# Substitutions in an antibody Fv against a gamma-butyrobetaine hydroxylase-like domain

Target, the gamma-butyrobetaine hydroxylase-like N-terminal domain-containing protein from Planctomycetota (residues unprefixed): MNTNTPKVITKSDPARISIAWADGQSSSYSAAELRRICPCAHCVDELTGRKLLDPKTVPQDLLHRQVRLVGRYALRIEFSDGHQTGLYQFDFLRSHAPVDSAPTSGGTSQDQ

Starting Fv (heavy chain H: and light chain L:, each numbered sequentially): VH: QVQLVQSGAEVKKPGASVKVSCKASGYTFTDNTIHWVRQAPGQGLEYMGWILVSSSITNYAQKFQGRVTMTRDTSISTVYMEVRRLRSDDTAVYYCATHHFFVYVWGQGTLVTVSS VL: DIVMTQSPSSLSASVGDRVTITCRASQNIDDDLHWYQHEPGKAPKLLIYAASFRGGGVTSRFSGSGSGTDFTLTISTLQPEDFATYYCLQPDPYSRTFGGGTKVDIK

Here is the predicted structure of the unmutated complex.
Amino acid sequence: MNTNTPKVITKSDPARISIAWADGQSSSYSAAELRRICPCAHCVDELTGRKLLDPKTVPQDLLHRQVRLVGRYALRIEFSDGHQTGLYQFDFLRSHAPVDSAPTSGGTSQDQ
Amino acid sequence: QVQLVQSGAEVKKPGASVKVSCKASGYTFTDNTIHWVRQAPGQGLEYMGWILVSSSITNYAQKFQGRVTMTRDTSISTVYMEVRRLRSDDTAVYYCATHHFFVYVWGQGTLVTVSS
Amino acid sequence: DIVMTQSPSSLSASVGDRVTITCRASQNIDDDLHWYQHEPGKAPKLLIYAASFRGGGVTSRFSGSGSGTDFTLTISTLQPEDFATYYCLQPDPYSRTFGGGTKVDIK
Repeated sequence: MNTNTPKVITKSDPARISIAWADGQSSSYSAAELRRICPCAHCVDELTGRKLLDPKTVPQDLLHRQVRLVGRYALRIEFSDGHQTGLYQFDFLRSHAPVDSAPTSGGTSQDQ
Repeated sequence: QVQLVQSGAEVKKPGASVKVSCKASGYTFTDNTIHWVRQAPGQGLEYMGWILVSSSITNYAQKFQGRVTMTRDTSISTVYMEVRRLRSDDTAVYYCATHHFFVYVWGQGTLVTVSS
Repeated sequence: DIVMTQSPSSLSASVGDRVTITCRASQNIDDDLHWYQHEPGKAPKLLIYAASFRGGGVTSRFSGSGSGTDFTLTISTLQPEDFATYYCLQPDPYSRTFGGGTKVDIK
């Protein structure tokens, strides 16, 4: 069963996107981190998987400009550097979550 | 515990400036954005803008462009918000706020009174 | 900018009443909407984030619903400490806007 369904997506911090998942876990990503792992064909060779983007070219203070839900399976993110071609599937986001990204305990999870 | 502590109340004359401080603790100061909101007597909450602490990038609401400046001093984990050319309708309680994942923290508020 | 239209602007209610407050966005904001409770002289308190999720320590008599453009805050059984002003907030950092507020007064 796929537990990578987002319950909450917050984008109110211009430098971060945070996701609370249906299984009660949470992930938080900086815009710069997301830009460095962009899965689009400009950033990753689709045949070999080789990273085409040099992550050193992504500034630490990068911002997201627009974050849009695509169907029920992904986010499209436009960044302050003008890059907007990445489609971030929720499975991809979950598997690339920083290890220490989320304060999941202490009462901020949903009440169902 | 994430905590924001603001400077004390101020009384100013029209035309002066005021600079309110907001000191953060309980998290890595440079990880977040600090937002400013005010409430004039008898009015609703009014969003003023934000500063990205790591780089000093700012975004000001249109009403405040040209009159508001936000700065920070990372050595003391403090953000400043300055309003210039004060008018009597700038009398308000001014709040700083930050988001820490899904936890939202506000300062205690700073009353600024502008009167002749 | 995204305009948030909140209604009613005020209401009178008694302890024990069910109270419903609405907020309408001028464009689709998905579920990216927060509800705040504010008493004069205190900092605003987050009640609901992302349209329907309670903030830490918020009692279950507060609930939020809606998505897209139409959102509702419900207080199921009004208590004495709930007499306050309630605001919706659209938290997009480039067009961050509050609703006009709903003052809930004792009847």

All structures and the effects of all sequence changes were inferred from a prediction model, and none was measured.

Trial 1. Per the model, H:Thr33Lys, L:Tyr49Leu and L:Arg96His moved predicted binding sharply downward from the starting design. H:Thr33 had hydrogen-bonded to target Asp13 and rested on Pro14, L:Tyr49 had lain against Val8, and L:Arg96 had grazed Ser12. The variant could not be placed reliably. A long lysine may have crowded the Asp13–Pro14 loop, but no substitution was tested alone.

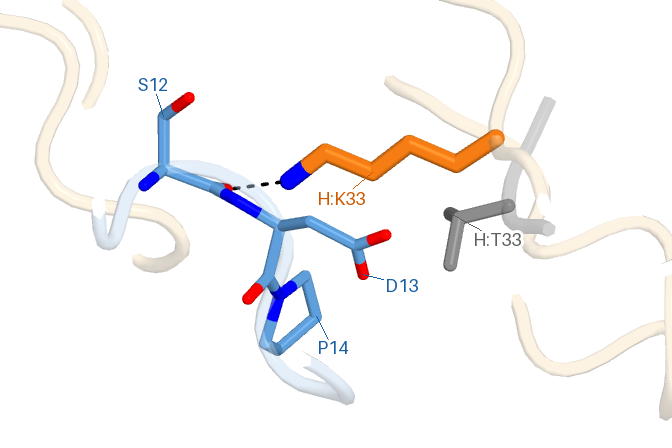
H:Thr33Lys near target Ser12, Asp13 and Pro14, with the old side chain gray, the new one orange and target residues blue. Throughout, dashed lines are the polar contacts of just the one model drawn; the text follows the consensus of the predictions, so the two can differ.

Trial 2. Given L:Asp30Glu and L:Asp32Glu, the binder was expected to bind better than the starting design. Both substitutions lengthened an acidic CDR-L1 side chain by one carbon. L:Glu32 kept its predecessor's contact with target Lys11 and added a salt bridge, plausibly through the extra reach. Position L:30 traded a faint touch on Leu69 for one on Lys11. This variant became the current lead.

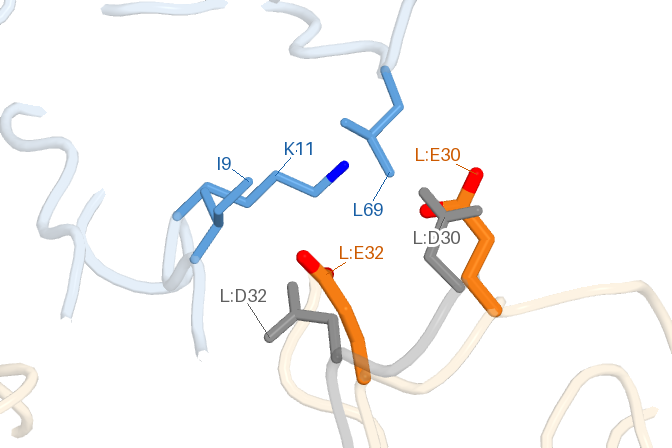
L:Asp32Glu and L:Asp30Glu with target Ile9, Lys11 and Leu69.

Trial 3. The predicted outcome for H:Thr33Ala, H:Ile57Arg and H:His99Leu, compared with the current lead, was a loss. H:Ala33 still met target Pro14 but held Asp13 through its backbone, having no hydroxyl. H:Arg57 lay against Leu63, whereas isoleucine had met Asp61, and H:Leu99 settled against Ser12 and Asp13. These mixed changes offered no clear explanation, and the set was dropped.

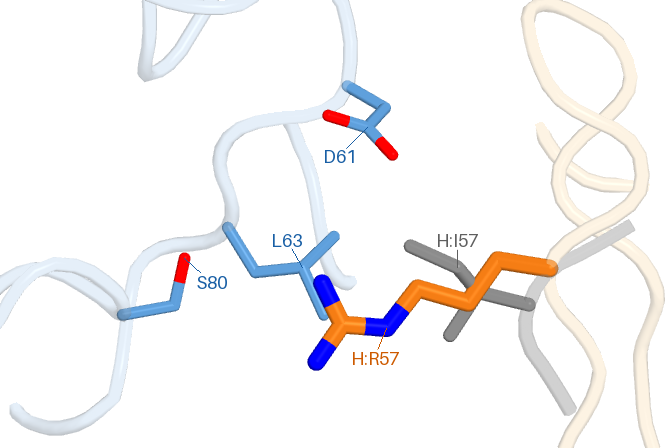
H:Ile57Arg with target Asp61, Leu63 and Ser80.

Trial 4. With H:Trp50Tyr, H:Tyr104Asn and L:Ala50Met, modelled binding fell far below the current lead's, and no dependable complex emerged. H:Trp50 had covered target Pro14, H:Tyr104 had skimmed Thr10 and the C-terminal tail, and L:Ala50 had brushed Val8. Shrinking two aromatics or adding bulk beside Val8 could have spoiled the fit.

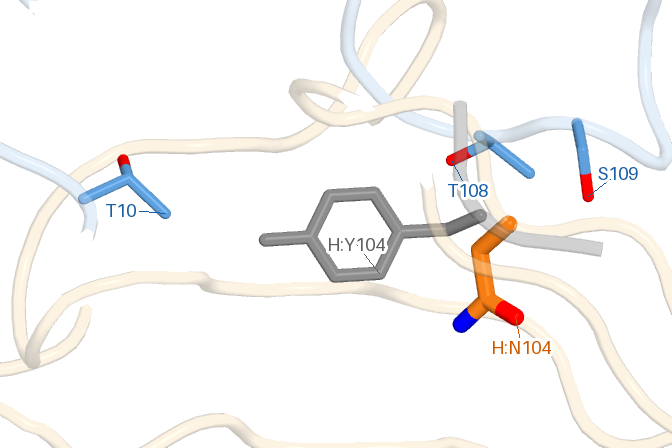
H:Tyr104Asn with target Thr10, Thr108 and Ser109.

Trial 5. Carrying L:Pro93Ala and L:Tyr94Ile in CDR-L3, the binder was predicted to bind worse than the current lead. L:Ala93 kept target Pro14 but lost Ser12. L:Tyr94 had hydrogen-bonded to the His64 backbone and leaned on Arg65, whereas isoleucine, shorter and nonpolar, found no lasting partner. The binder shifted, and new H:Phe101 contacts with Ser26 and Ser101 apparently did not compensate.

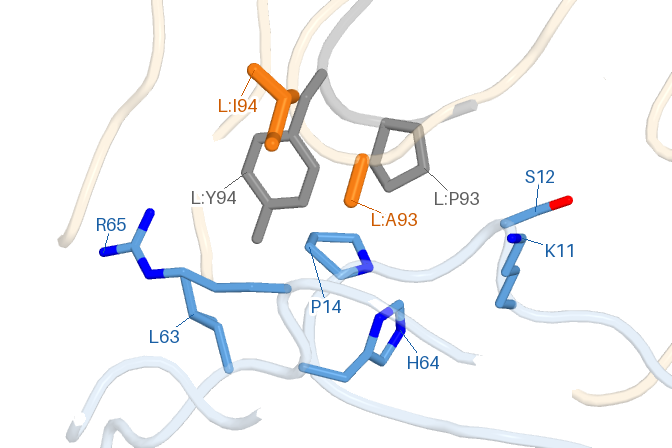
L:Pro93Ala and L:Tyr94Ile with target Ser12, Pro14, His64 and Arg65.

Trial 6. For H:Asn32Tyr, H:Ser54Asn, H:Ile57Arg and H:Phe101Gly, the computed outcome against the current lead was a gain. H:Tyr32 reached target Arg16, offering an aromatic face well suited to arginine. In CDR-H2, H:Asn54 and H:Arg57 hydrogen-bonded to the backbones of Gln60 and Asp61, respectively. H:Arg57 also met Leu63, though it sat near the like-charged Arg65. H:Gly101 grazed Thr10 and Ser18, as phenylalanine had. H:Ser55 gained a hydrogen bond to Asp61, and the backbones of H:Asp31 and H:Thr33 bonded to Arg16 and Asp13. This richer polar network probably helped, and all four substitutions entered the current lead.

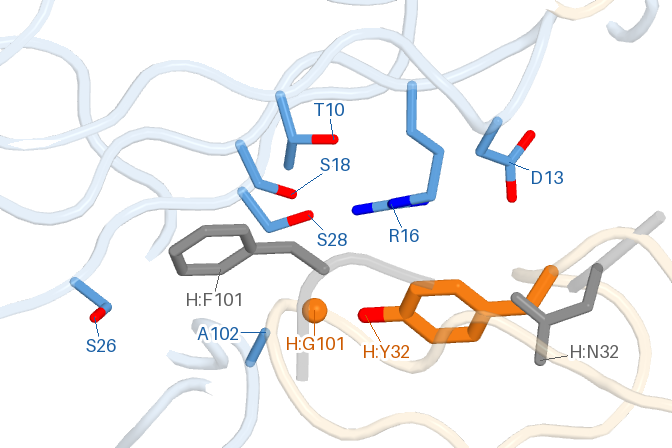
H:Phe101Gly and H:Asn32Tyr with target Thr10, Asp13, Arg16 and Ser18.

Trial 7. H:Trp50Leu and L:Gly56Gln sent computed binding steeply down from the current lead. H:Leu50 still touched target Pro14, and L:Gln56 rested on Gly106. However, H:Thr33 lost Pro14, while H:Leu52 left Ala15 and Asp61 for Leu63. The broad tryptophan ring may have been supporting its neighbors, though the light-chain substitution could also have contributed.

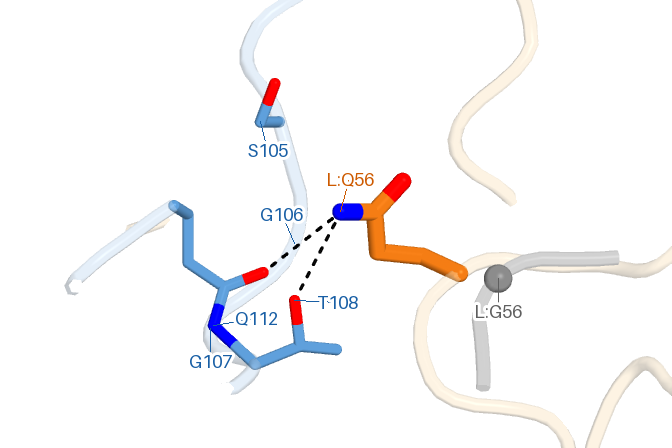
L:Gly56Gln with target Ser105, Gly106 and Thr108.

Trial 8. Once given H:Tyr32Gly, H:Leu52Phe, H:Ser55Asp and L:Pro91Gln, the binder was expected to bind far worse than the current lead. In the lead, these positions had contacted target Arg16, Ala15 and Asp61, Asp61 again, and Ser12, respectively. No trustworthy structure resulted. Removing the ring beside Arg16 and placing an acid beside Asp61 were both plausible causes.

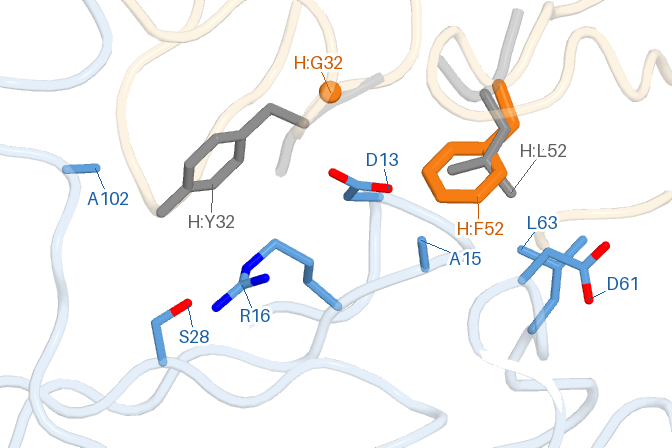
H:Leu52Phe and H:Tyr32Gly with target Ala15, Arg16 and Asp61.

Trial 9. The modelled result of H:Tyr32Asn, H:Arg57Gln, L:Phe53Leu and L:Gly56Pro was a loss relative to the current lead. H:Gln57 preserved the Asp61 backbone bond and Leu63 contact without facing target Arg65 with a positive charge. But H:Asn32 let go of Arg16, L:Leu53 kept Val8 while losing Lys7, and L:Pro56 had no steady partner. The binder moved, shedding the CDR-H1 backbone bonds to Arg16 and Asp13. The two missing rings may have outweighed any relief from repulsion.

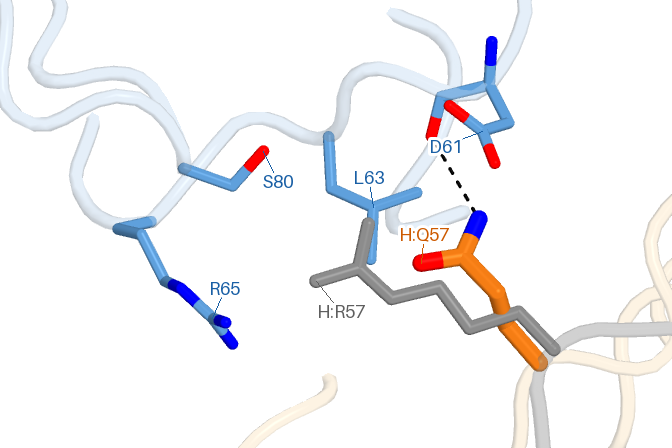
H:Arg57Gln with target Asp61, Leu63 and Arg65.

Trial 10. H:Phe102Tyr, L:Arg54Lys and L:Gly55Pro lowered predicted binding from that of the current lead. Neither light-chain position held the target before or after. H:Phe102 in CDR-H3 had nestled against target strand residues Val8, Thr10, Ser18, Ile19 and Ala20, whereas tyrosine only brushed Thr10. Its hydroxyl probably fitted this partly hydrophobic patch poorly, although proline could also have strained CDR-L2.

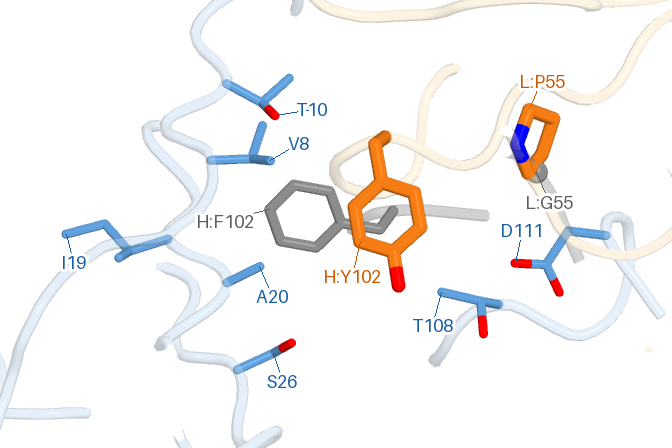
H:Phe102Tyr and L:Gly55Pro with target Val8, Thr10, Ile19 and Ala20.

Trial 11. With H:Phe102Thr and L:Tyr94Asp, the binder was expected to bind much worse than the current lead. H:Thr102 abandoned the strand patch and hydrogen-bonded to the backbone of target Thr104. L:Asp94 lost Leu63 and the His64 backbone bond, and scarcely reached Arg65 despite its opposite charge. H:Ser55 also lost its bond to Asp61. Small polar groups seemed poor replacements for two large rings.

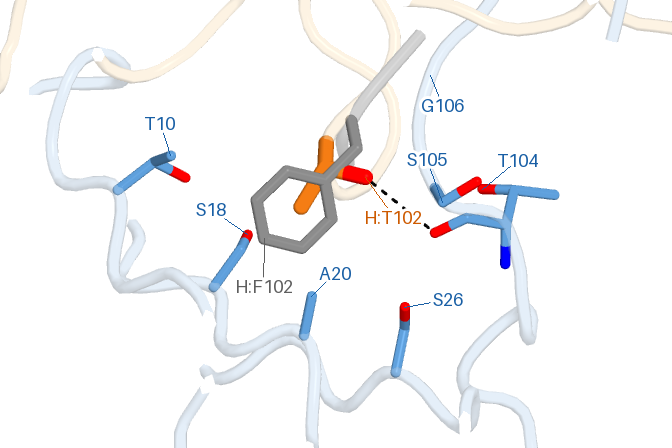
H:Phe102Thr with target Thr10, Ser18, Ala20 and Thr104.

Trial 12. For L:Pro93Glu and L:Tyr94Phe, the predicted outcome against the current lead was a loss. L:Glu93 kept target Pro14 and exchanged Ser12 for His64. L:Phe94 still lay against Leu63 and Arg65 but, lacking the hydroxyl, lost the His64 backbone bond. As in trial 5, either that bond or proline's rigidity and Ser12 contact could have mattered.

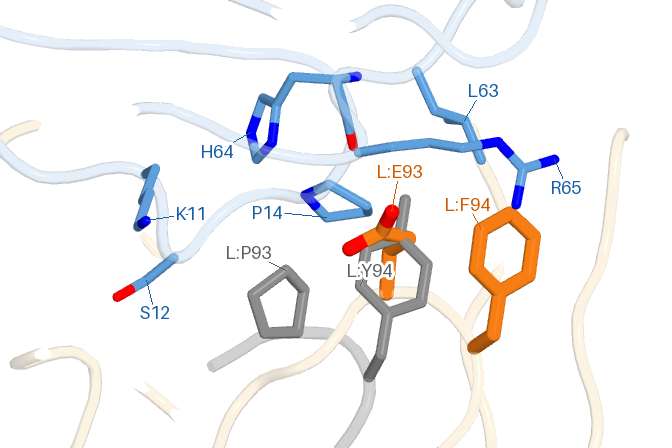
L:Pro93Glu and L:Tyr94Phe with target Ser12, Pro14, Leu63, His64 and Arg65.

Trial 13. Per the model, H:Tyr104Ile and L:Ala50Asp pushed predicted binding far below the current lead's. H:Tyr104 had formed backbone-to-backbone hydrogen bonds with target Gly107 and Ser109, which vanished with isoleucine. L:Asp50 and L:Glu30 formed salt bridges with Lys11 and Arg68, respectively, but the binder shifted, parting L:Phe53 from Lys7 and breaking the H:Ser55 bond to Asp61. The new charge pairs apparently could not offset the disturbed fit.

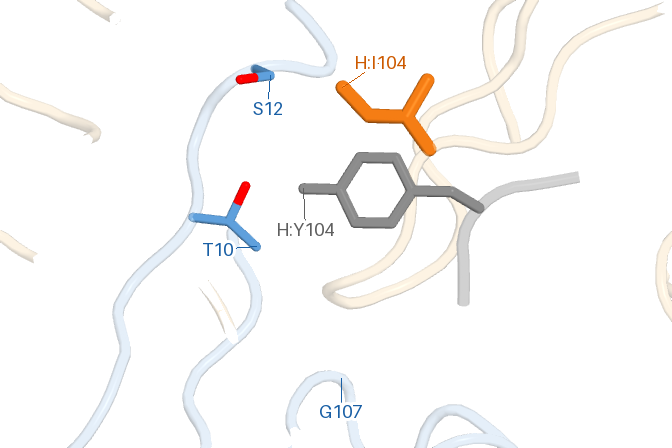
H:Tyr104Ile with target Thr10, Ser12 and Gly107.

Trial 14. Given L:Gly56Tyr and L:Arg96Thr, the binder was expected to bind better than the current lead. L:Tyr56 rested on target Thr108, where glycine had only skimmed the tail. L:Thr96 gave up arginine's hydrogen bond to the Ser12 backbone and made no lasting contact. The binder repositioned, bringing L:Ala50 against Val8. Removing a bulky arginine may have let it settle, though the contacts did not establish this. Both substitutions joined the current lead.

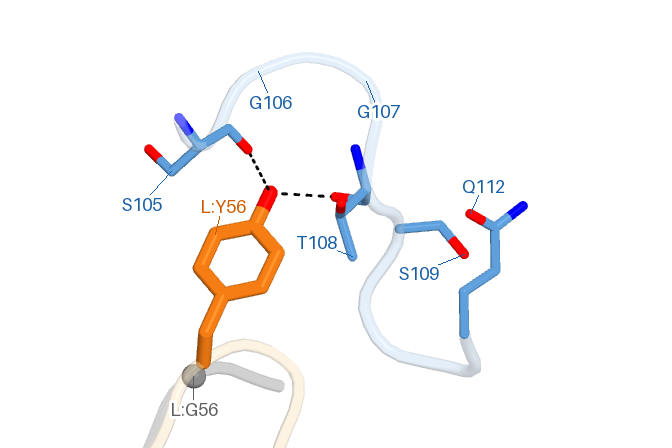
L:Gly56Tyr with target Gly106, Thr108 and Gln112.

Trial 15. The computed outcome for H:Tyr32Phe, H:Ser55Asp, H:His99Gly and L:Tyr56Lys was a large loss against the current lead. H:Phe32 stayed on target Arg16, and L:Lys56 moved from Thr108 to Gln112. H:Gly99 forfeited histidine's Thr10 contact and Ser12 hydrogen bond. H:Asp55 lost serine's bond to Asp61 and hardly touched it, consistent with repulsion between acids. The binder shifted, and H:Asn54 released the Gln60 backbone.

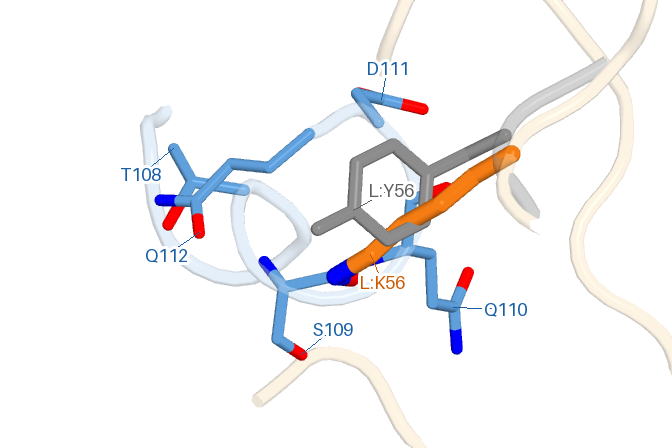
L:Tyr56Lys with target Thr108 and Gln112, with the earlier binder superimposed on the variant's pose.

Trial 16. H:Ser55His and L:Phe53Trp took modelled binding downward from the current lead. L:Trp53 retained target Lys7 and Val8 and added Gln112. H:His55 pressed against Gln60 and Asp61 but lost serine's hydrogen bond. H:Arg57 gained a salt bridge to Asp61, yet H:Asn54 lost both Gln60 and Asp61, suggesting that histidine crowded this loop.

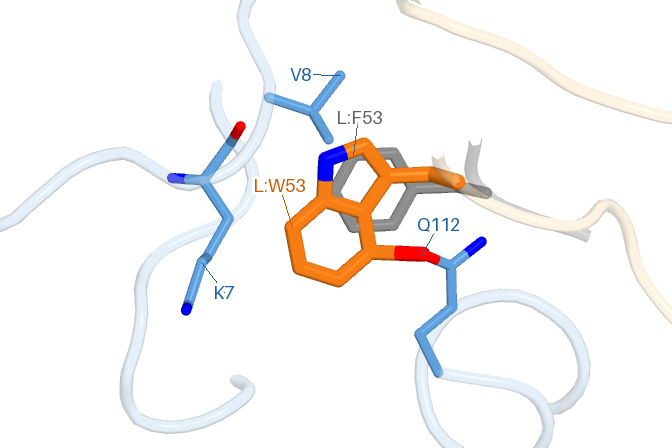
L:Phe53Trp with target Lys7, Val8 and Gln112.

Trial 17. Bearing H:Ser55Arg and L:Glu32Gln, the binder was predicted to bind far worse than the current lead. H:Arg55 hydrogen-bonded to target Gln60 and lay against Asp61 without forming a salt bridge, while H:Asn54 lost its Asp61 contact. Neutral L:Gln32 bonded to the Ile9 backbone but surrendered the Lys11 salt bridge. Both the added bulk and the missing charge may have been costly.

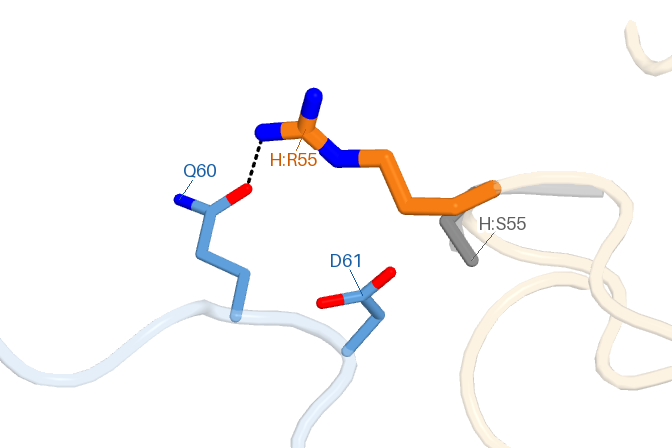
H:Ser55Arg with target Gln60 and Asp61.

Trial 18. For H:Thr33Ala, H:His99Leu and L:Tyr56Gly, the predicted outcome against the current lead was a gain. H:Ala33 kept its backbone bond to target Asp13 and its Pro14 contact, losing the side-chain bond. H:Leu99 gave up the Ser12 hydrogen bond and only grazed Thr10, Ser12 and Asp13, while L:Gly56 released Thr108. These thinner contacts did not explain the improvement. Both heavy-chain substitutions had been in the losing set of trial 3, so their effect may have depended on the surrounding sequence. All three were kept.

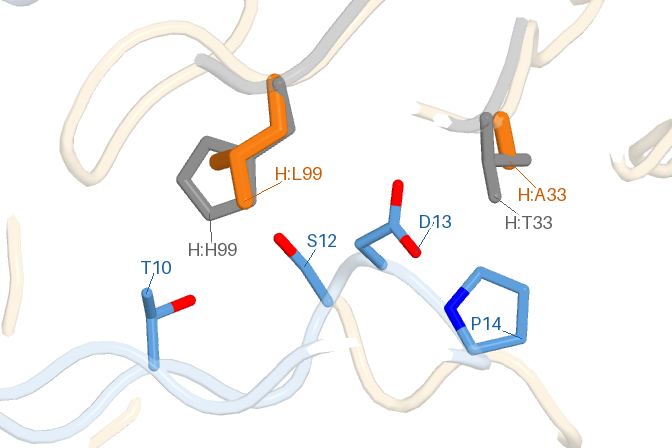
H:Thr33Ala and H:His99Leu with target Thr10, Ser12, Asp13 and Pro14.

The best design overall came from trial 18: VH: QVQLVQSGAEVKKPGASVKVSCKASGYTFTDYAIHWVRQAPGQGLEYMGWILVNSSRTNYAQKFQGRVTMTRDTSISTVYMEVRRLRSDDTAVYYCATLHGFVYVWGQGTLVTVSS VL: DIVMTQSPSSLSASVGDRVTITCRASQNIEDELHWYQHEPGKAPKLLIYAASFRGGGVTSRFSGSGSGTDFTLTISTLQPEDFATYYCLQPDPYSTTFGGGTKVDIK

It carried H:Asn32Tyr, H:Thr33Ala, H:Ser54Asn, H:Ile57Arg, H:His99Leu, H:Phe101Gly, L:Asp30Glu, L:Asp32Glu and L:Arg96Thr. Its interface was modelled with confidence, and it was predicted to bind far better than the starting design.

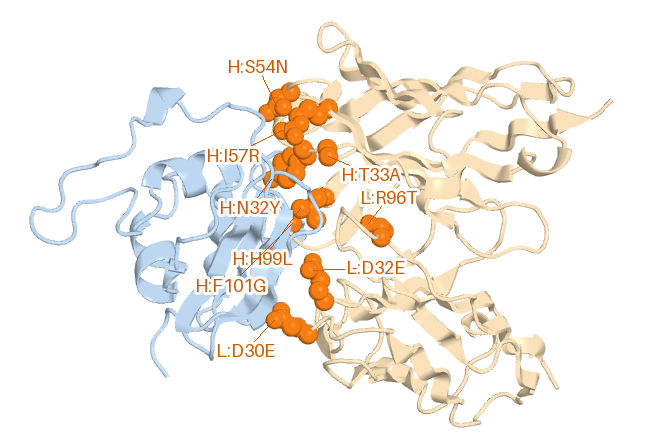
The whole final complex, with the target pale blue, the binder pale orange and side chains that differ from the start as orange spheres.

Since substitutions always came in groups, the preferences at single positions remained inferences. The predictions favored aromatic anchors: H:Phe102 on the target strands around Val8, Ile19 and Ala20, H:Trp50 over Pro14, H:Tyr32 against Arg16, and L:Phe53 on Lys7 and Val8. They also favored L:Pro93 beside Ser12 and Pro14, followed by L:Tyr94, which lay against Arg65 and hydrogen-bonded to the His64 backbone.

Around target Gln60 and Asp61, the predictions favored hydrogen-bonding side chains, with H:Asn54 and H:Arg57 flanking a small H:Ser55. Near Lys11 they favored glutamate at L:32, although in the final model it bonded to Thr10 and the Lys11 backbone instead of forming a salt bridge. They leaned toward small residues at H:33 and L:50, and contact between L:56 and the target's tail appeared dispensable.

The predictions disfavored variants that put an acid or a bulky side chain at H:55, shrank the aromatic anchors, replaced H:Tyr104, added a hydroxyl at H:102 or removed the one at L:94. New salt bridges did not rescue designs that had lost established contacts.